The target is a bacterial SUF system NifU family Fe-S cluster assembly protein.

Target sequence: MSSDEARRLYQSLILEHGRAPHNYHKLEDATHTLEGNNPLCGDRYVLQLRIQDDHIEDAAFEGHGCAISMASASMMTDLIKSLSCEQAQTLFAQFQRITQGEPVLSESLPEELKAFSGLAEYPARIKCANLIWYTLQATLTQQNEPVSTE

Starting minibinder sequence: DRYPRYKQYAEIAEFFFYSSLREGGSVPRKRRLLDAFDAKVAAALEKGATDAELDADLLDFSDALAQ

Predicted starting complex, target first:
């Protein structure tokens, strides 16, 4: 894929997911629900998961926030469906590396998450992009208190 | 609600602007492009622009950043 093709793909993904997020609804059969917030920018999301046999069968979210956190939540909820909880946590570790400008450690990284590699130049939005992922991690470790990116 | 669409497009444009800095090029030129895009979206929304029209403008802005 040429650099122009990659740029256009990543920009289209950010636009689609930030403007019209996927999985943006209440999940009726949720087994896990947790809230996350970012006090610096005011983003606030509730993540809902249906987890069976250590696999995430479905995921949805509601709330409000900046376009970058919205795009991240939309993509994350698409990508974690059918993953085991361990696989979802591994995916988050790779996402954190991308947003920090670190080399990717796995060739299995979904191409879509590379759309966020520009955040290394935009640190003010790194916490926005990670908020839903911290909420996911807290949900998978069964925390009962709202998560904050502090 | 009245201008949540403006905010969405402005935030995405700002993300595209910062992402483009990895590619080099004239920062002052890219800043002017961003300022012009923000003004364009504000004006277009007052005239009832559709999401399809604004999406096209945003992608044109992104292409201009790459030059």
């Amino acid at each position: 894929m040429s650099s122009d093709e990659a740029r256009r793909l990543y920009q289209s993904l950010i636009l689609e997911h930030g403007r019209a997020p996927h999985n943006y609804h209440k999940l009726e059969d949720a087994t896990h629900t947790l809230e996350g917030n970012n006090p610096l920018c005011g983003d606030r999301y509730v993540l809902q998961l249906r987890i069976q046999d250590d696999h995430i069968e479905d995921a949805a979210f509601e709330g409000h926030g900046c376009a970058i956190s919205m795009a991240s939540a939309s993509m994350m909820t698409d990508l974690i469906k059918s993953l085991s909880c361990e696989q979802a946590q591994t995916l988050f570790a790779q996402f954190q590396r991308i947003t920090q400008g670190e080399p990717v450690l796995s060739e299995s990284l979904p191409e879509e998450l590379k759309a966020f590699s520009g955040l290394a130049e935009y640190p003010a939005r790194i916490k926005c992009a990670n908020l839903i992922w911290y909420t996911l991690q807290a949900t998978l470790t069964q925390q009962n208190e709202p998560v904050s990116t502090e | 609600d009245r201008y949540p669409r403006y905010k969405q497009y402005a935030e995405i444009a700002e993300f595209f602007f910062y992402s483009s800095l990895r590619e080099g090029g004239s920062v002052p030129r890219k800043r002017r492009l961003l300022d012009a895009f923000d003004a364009k979206v504000a004006a277009a929304l007052e005239k009832g622009a559709t999401d399809a029209e604004l999406d096209a403008d945003l992608l044109d802005f992104s292409d201009a950043l790459a030059q």

All the structures and binding effects described here were predicted by computation, and none was measured in an experiment.

## Variant 1: I12S

With I12S, predicted affinity decreased sharply. Ile12, on the binder's first helix, had rested against the target's Leu15 and Ala67. Serine is much smaller and polar, so it offers little to a nonpolar surface like this one. The variant could not be placed reliably on the target, leaving no new contacts to inspect, but a reasonable inference is that the interface depended on hydrophobic bulk here. The starting design remained the parent sequence.

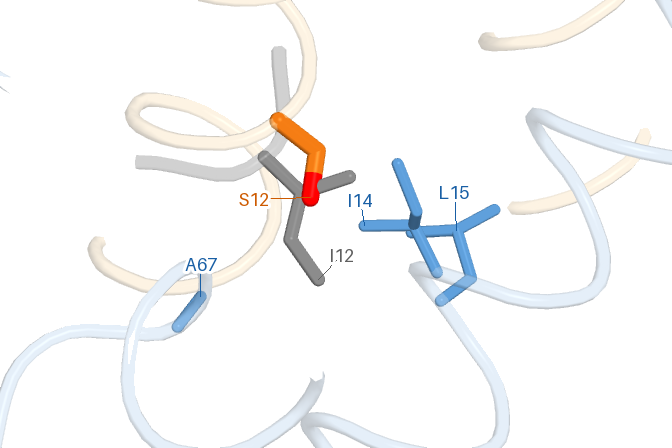
I12S is shown with the old side chain in gray, the new one in orange, and target residues Ile14, Leu15 and Ala67 in blue. Dashes in these pictures mark polar contacts in a single prediction; only those that persist from model to model count as bonds in the text.

## Variant 2: E14D

The replacement E14D left computed binding about the same. The binder's Glu14, also on helix 1, had both leaned on the target's Tyr122 and formed a hydrogen bond with it. Aspartate has the same charge but is one carbon shorter, and it kept the packing while losing the bond. That hydrogen bond apparently contributed little on balance, and the parent sequence stayed as it was.

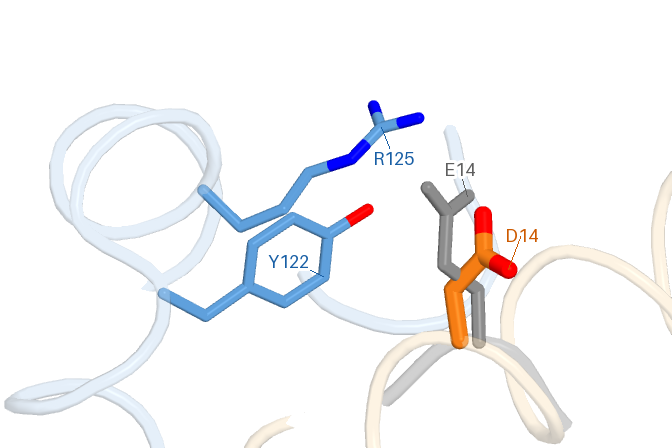
E14D is shown with target residues Tyr122 and Arg125.

## Variant 3: Q8F

Q8F was predicted to bind far better. At this position on binder helix 1, glutamine had only grazed the target's Gly18, Arg19 and Ala67. Phenylalanine settled against all of them and reached the target's Leu15 as well.

Why might a ring suit this spot? Glycine and alanine leave room for a neighbor, while leucine and the carbon stem of arginine offer nonpolar surface. The phenylalanine probably filled space that glutamine had left underused. The binder's Phe16 lost its contact with target Ile14, but the gain evidently outweighed this. Q8F became the parent sequence.

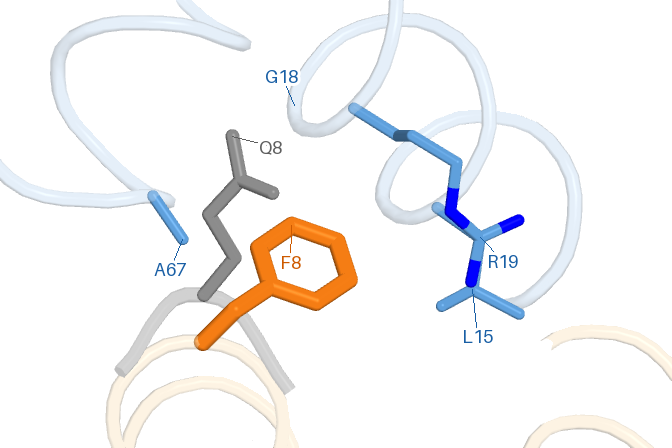
Q8F is shown with target residues Leu15, Gly18, Arg19 and Ala67.

## Variant 4: F8W

Computed binding went down with F8W. Tryptophan touched the same target residues as phenylalanine had, namely Leu15, Gly18, Arg19 and Ala67, so the visible difference lay elsewhere. The binder's Glu11 gave up its packing on target Cys66 and its hydrogen bond to the backbone of Ala67. It lay against the target's Arg125 instead and formed a salt bridge there.

The larger ring may have nudged the helix into a less favorable fit, for which the new salt bridge did not compensate. Phe8 was retained.

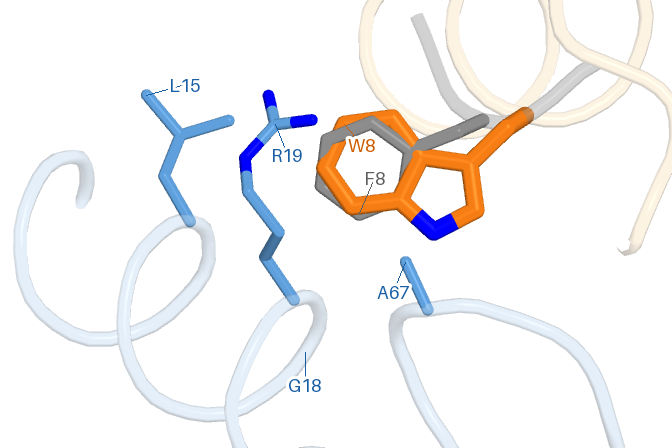
F8W is shown with target residues Leu15, Gly18, Arg19 and Ala67.

## Variant 5: L59F

Predicted affinity increased with L59F, a replacement on binder helix 3. Leu59 had touched the target's Leu15 in the starting design, but in the parent sequence it merely brushed the target's Arg8. Phenylalanine restored the contact with Leu15, while the binder's Ala66 lost its packing on target Arg7.

The longer, broader side chain probably helped cover the hydrophobic Leu15, which Phe8 was already approaching from helix 1. This variant, carrying Q8F+L59F, became the parent sequence.

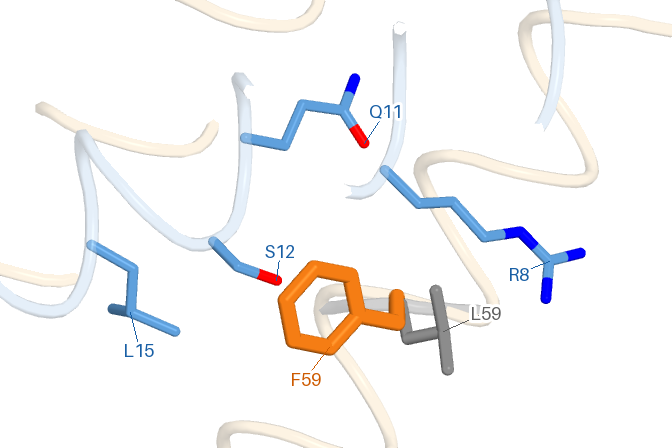
L59F is shown with target residues Arg8, Gln11, Ser12 and Leu15.

## Variant 6: S19E

S19E made no appreciable difference to predicted affinity. Ser19, on binder helix 1, had made only glancing contact with the target's Gly118. The longer glutamate formed a hydrogen bond with target Gln11, but the binder's Phe15 no longer packed against target Tyr122. The gain and loss may have canceled, or the new bond may have been worth little, since polar groups give up bonds to water when they pair. The replacement was not kept.

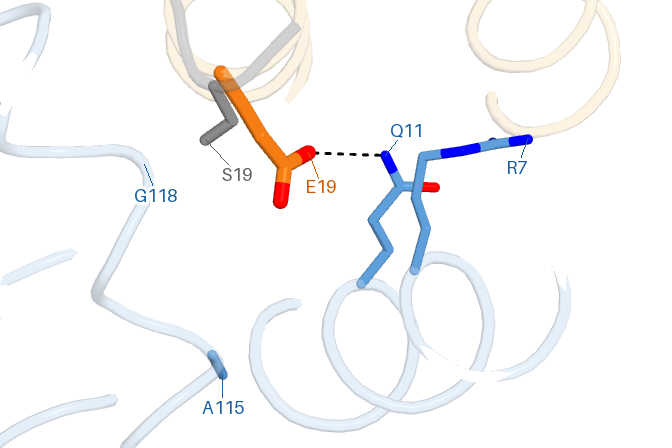
S19E is shown with target residues Arg7, Gln11, Ala115 and Gly118.

## Variant 7: E53Q

The E53Q variant was predicted to bind about as well as the parent sequence. It removed a negative charge from binder helix 3, at a position where neither side chain made lasting contact with the target. Farther along that helix, Ser62 lost its hydrogen bond to target Arg7, and Asp63 lost its salt bridge to the same arginine. The contacts do not explain this distant effect, but the outcome suggests that those links were dispensable. Glu53 stayed.

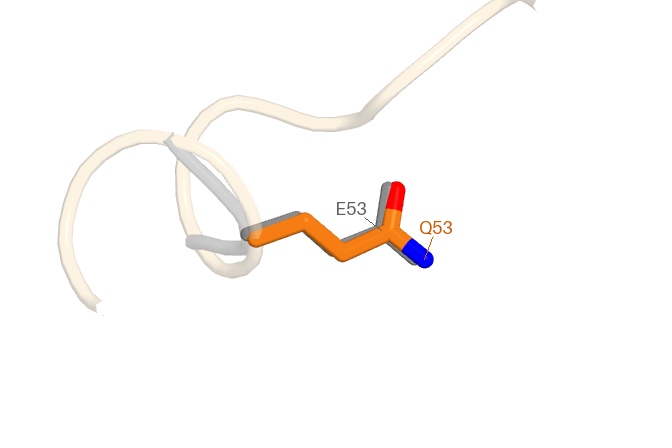
E53Q is shown, with no target residue near enough to be drawn.

## Variant 8: K7R

Computed binding held steady with K7R. This exchanged one long, positively charged side chain for another on binder helix 1. Although position 7 is next to Phe8 in sequence, consecutive residues in a helix point in different directions, and neither lysine nor arginine engaged the target consistently. The parent sequence kept Lys7.

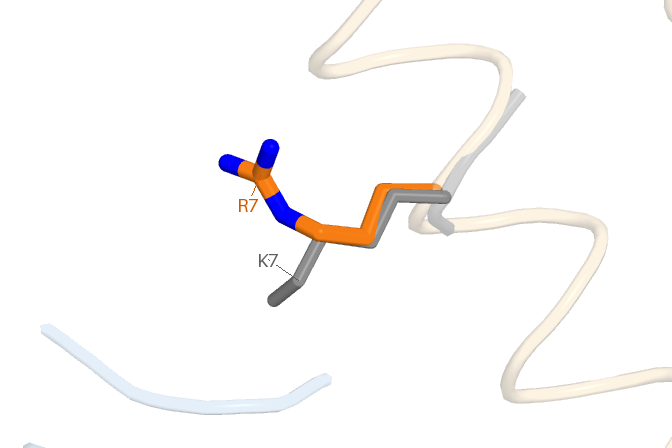
K7R is shown, with the target too distant to appear.

## Variant 9: A52E

For A52E, predicted affinity was essentially unchanged. Ala52, on binder helix 3, had no stable contact with the target, and glutamate found none despite its greater reach. An added negative charge seemed to matter little without a partner across the interface. The replacement was not carried forward.

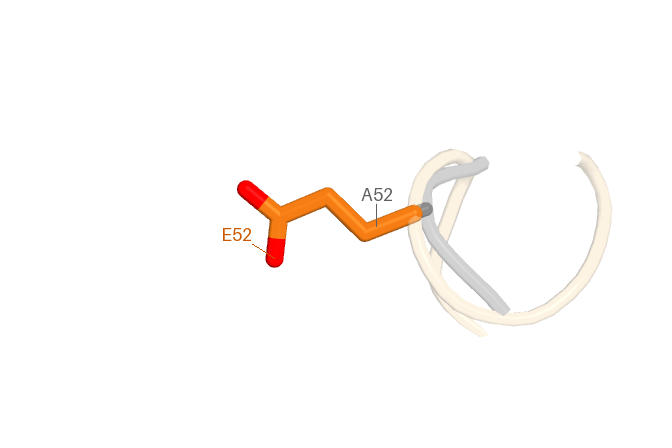
A52E is shown without target residues, as none lies close enough.

## Variant 10: Y6F

Y6F neither raised nor lowered computed binding appreciably. It removed the hydroxyl from an aromatic ring on binder helix 1, making the side chain more hydrophobic. Neither ring was in steady contact with the target, so there was presumably no interface surface on which that change could pay off. Tyr6 remained.

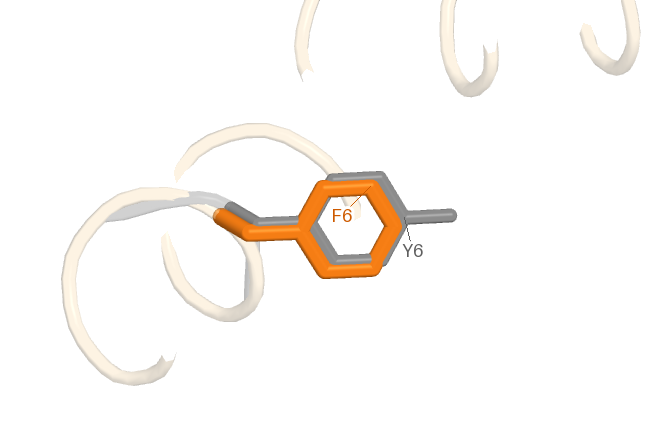
Y6F is shown, with no target residue within drawing range.

## Variant 11: F15D

The F15D variant was predicted to bind far worse. From binder helix 1, Phe15 had nestled among the target's Ile14, Ile68, Leu119 and Tyr122, a largely hydrophobic group. Of these, aspartate touched only Ile68. It also packed against and hydrogen-bonded to target Tyr10, and formed a salt bridge with target Arg125.

The disturbance spread. The binder's Glu14 lost both its hydrogen bond and its packing with target Tyr122, and binder Tyr18 came away from target Glu121. In return, binder Ile12 reached target Ile14, and binder Asp51 formed a salt bridge with target Arg19.

None of these new interactions rescued the variant. Most likely the ring had served as an anchor, and a short, charged side chain could neither fill its space nor sit comfortably among nonpolar neighbors. Phe15 was retained.

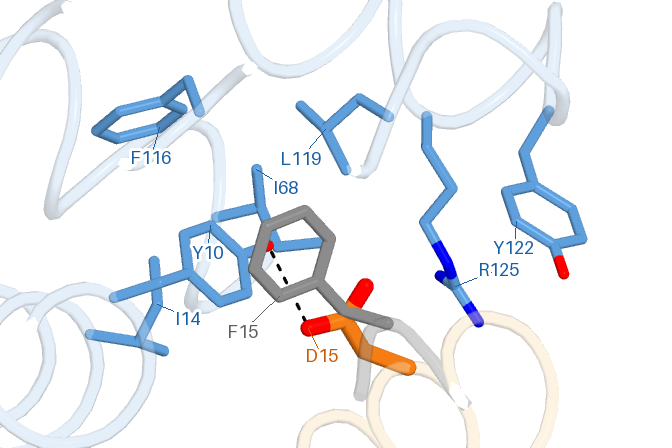
F15D is shown with target residues Tyr10, Ile14, Ile68, Phe116, Leu119, Tyr122 and Arg125.

## Variant 12: R22L

Predicted affinity stayed level with R22L. Arg22, on binder helix 1, had lain against the target's Ser117 and Glu121 and donated a hydrogen bond to the Ser117 backbone. Leucine could not make that bond, but it kept the packing and added contact with target Gly118. Neither the positive charge nor the hydrogen bond appeared essential, and the parent sequence was unchanged.

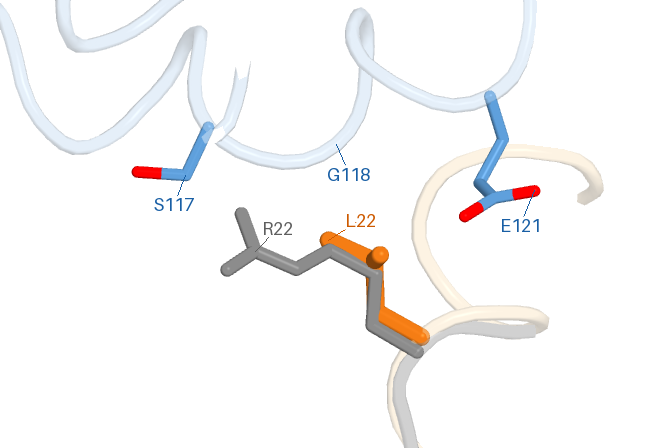
R22L is shown with target residues Ser117, Gly118 and Glu121.

## Variant 13: D55Q

With D55Q, computed binding was much as before. Asp55, on binder helix 3, had packed against the target's Leu15 and formed a salt bridge with its Arg19. Glutamine preserved the packing and made a hydrogen bond to Arg19 instead, so a neutral polar partner seemed sufficient.

The binder's Phe59 also lost its contact with target Leu15. That this carried no clear penalty is a reason for caution about crediting the earlier L59F gain entirely to that contact. Asp55 was kept.

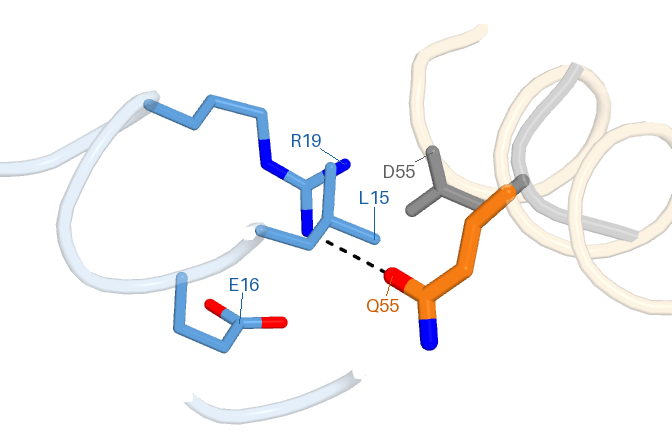
D55Q is shown with target residues Leu15, Glu16 and Arg19.

## Variant 14: D38L

D38L was predicted to bind about the same. Exchanging an acid for a hydrophobic residue is a substantial chemical change, but this one fell on binder helix 2, and neither side chain had a persistent contact with the target. The extra nonpolar surface presumably had nothing on the target to cover. The parent sequence retained Asp38.

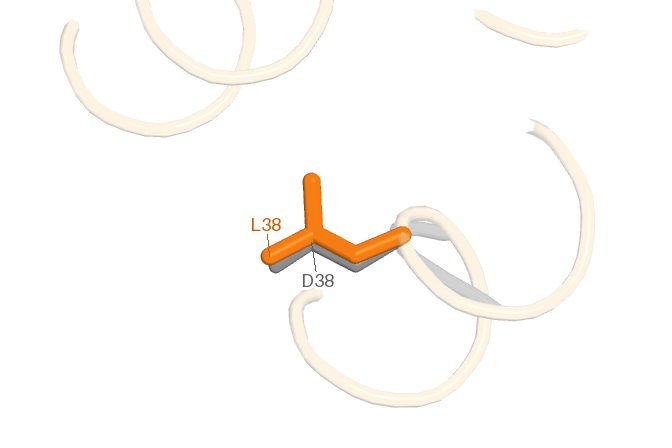
D38L is shown, with no target residue close enough to include.

## Variant 15: Y18F

There was no clear change in predicted affinity with Y18F. Tyr18, on binder helix 1, had rested on the target's Glu121 and Tyr122, and phenylalanine did the same. The tyrosine hydroxyl had made no hydrogen bond to the target, which probably explains why removing it cost so little. The replacement was not adopted.

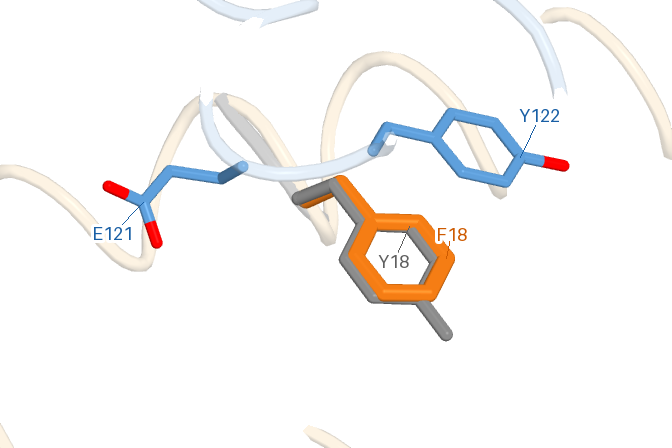
Y18F is shown with target residues Glu121 and Tyr122.

## Variant 16: R22K

R22K left computed binding roughly where it was. Like the binder's original arginine, lysine carried a positive charge, hydrogen-bonded to target Ser117 and lay against target Glu121, although it no longer packed on Ser117. Given that leucine had also been tolerated, this part of the target seemed undemanding about the end of the side chain. Arg22 stayed.

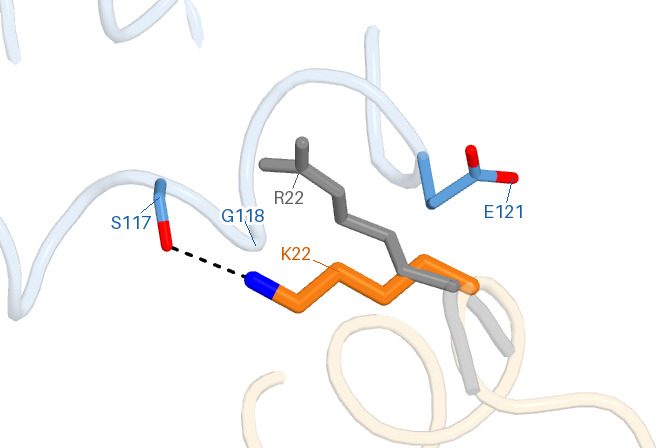
R22K is shown with target residues Ser117, Gly118 and Glu121.

## Variant 17: R22Q

The variant carrying R22Q was predicted to bind on a par with the parent sequence. Glutamine kept arginine's hydrogen bond to the backbone of target Ser117 and its contact with Glu121, while dropping the packing on Ser117. Charged, neutral polar and hydrophobic residues had now fared alike at binder position 22. All touched Glu121, but a positive charge beside that acid brought no evident advantage. Arg22 was again retained.

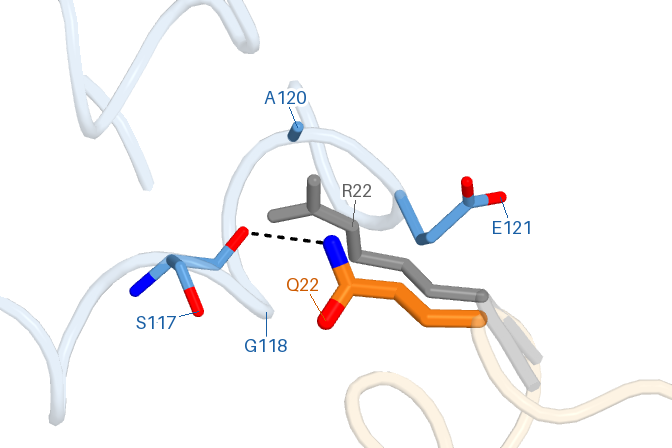
R22Q is shown with target residues Ser117, Gly118, Ala120 and Glu121.

## Variant 18: Y18N

Predicted affinity was little affected by Y18N. The small, polar asparagine still touched the target's Tyr122 but lost the contact that tyrosine had made with Glu121. Together with Y18F, this suggested that binder position 18 needed neither the hydroxyl nor the ring. Just one helical turn from Phe15, an aromatic residue could apparently be spared. The parent sequence kept Tyr18.

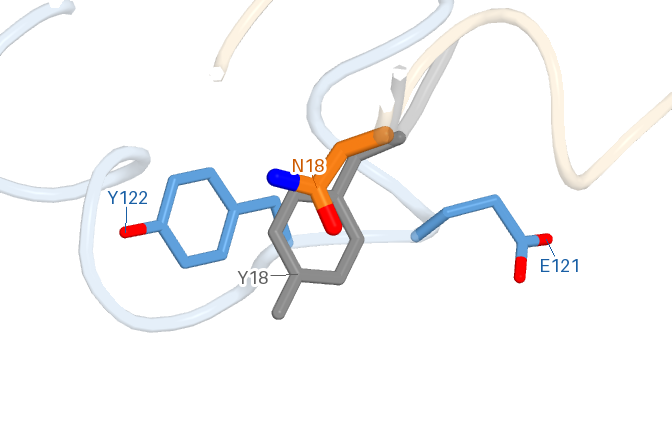
Y18N is shown with target residues Glu121 and Tyr122.

## Variant 19: A66I

Computed binding showed no real shift with A66I. Ala66, near the binder's C-terminus on helix 3, had scarcely reached the target's Arg7, whereas the bulkier isoleucine packed against it. A contact with a flexible, charged side chain at the edge of the interface probably buried too little nonpolar surface to matter. The replacement was not kept.

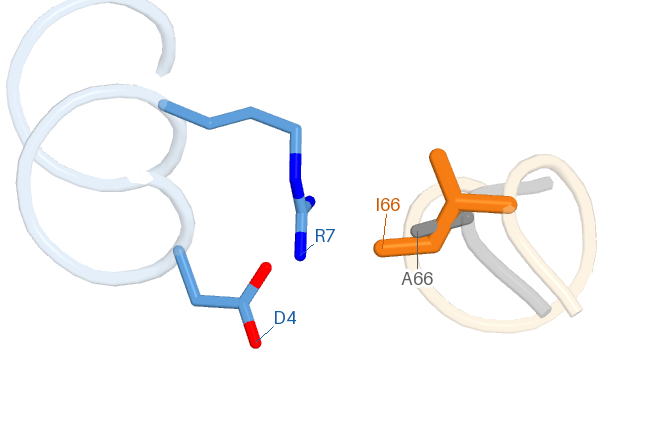
A66I is shown with target residues Asp4 and Arg7.

## What the predictions favor

The best design carried Q8F+L59F and was predicted to bind far better than the starting design, with a confidently modeled interface.

Final sequence: DRYPRYKFYAEIAEFFFYSSLREGGSVPRKRRLLDAFDAKVAAALEKGATDAELDADLFDFSDALAQ

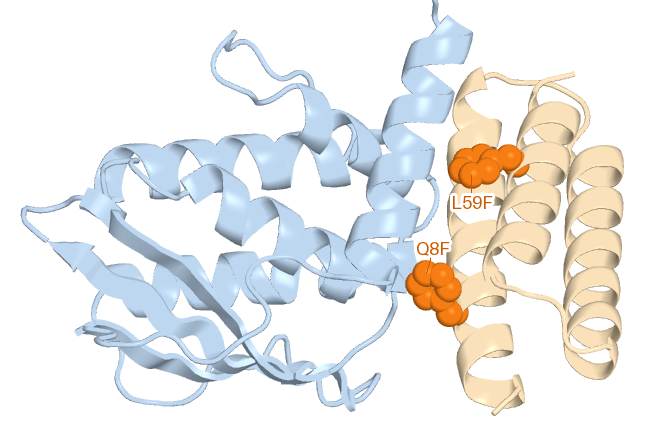
The final complex is shown with the target in pale blue, the binder in pale orange, and the side chains that differ from the start as orange spheres.

The predictions favored well-fitted hydrophobic side chains on binder helix 1, supported by helix 3. Position 8 did best with phenylalanine, lying over the target's Leu15, Gly18, Arg19 and Ala67. Position 12 appeared to need nonpolar bulk such as isoleucine beside target Ala67, and position 15 suited phenylalanine among the target's Ile14, Ile68, Leu119 and Tyr122. On helix 3, phenylalanine was preferred to leucine at position 59, next to target Leu15.

Around this core, binder positions 14, 18, 19, 22, 55 and 66 tolerated the replacements tried without a predicted gain, as did positions out of contact with the target. Other contacting residues, including the binder's Glu11, Phe16 and Leu58, were never replaced, so their requirements remain open.

The predictions argued against a small polar residue at binder position 12, a short acidic one at 15, and enlarging the ring at 8 to tryptophan. On this target, they favored filling the nonpolar patches with side chains of the right size, and new hydrogen bonds or salt bridges did not make up for losing that fit.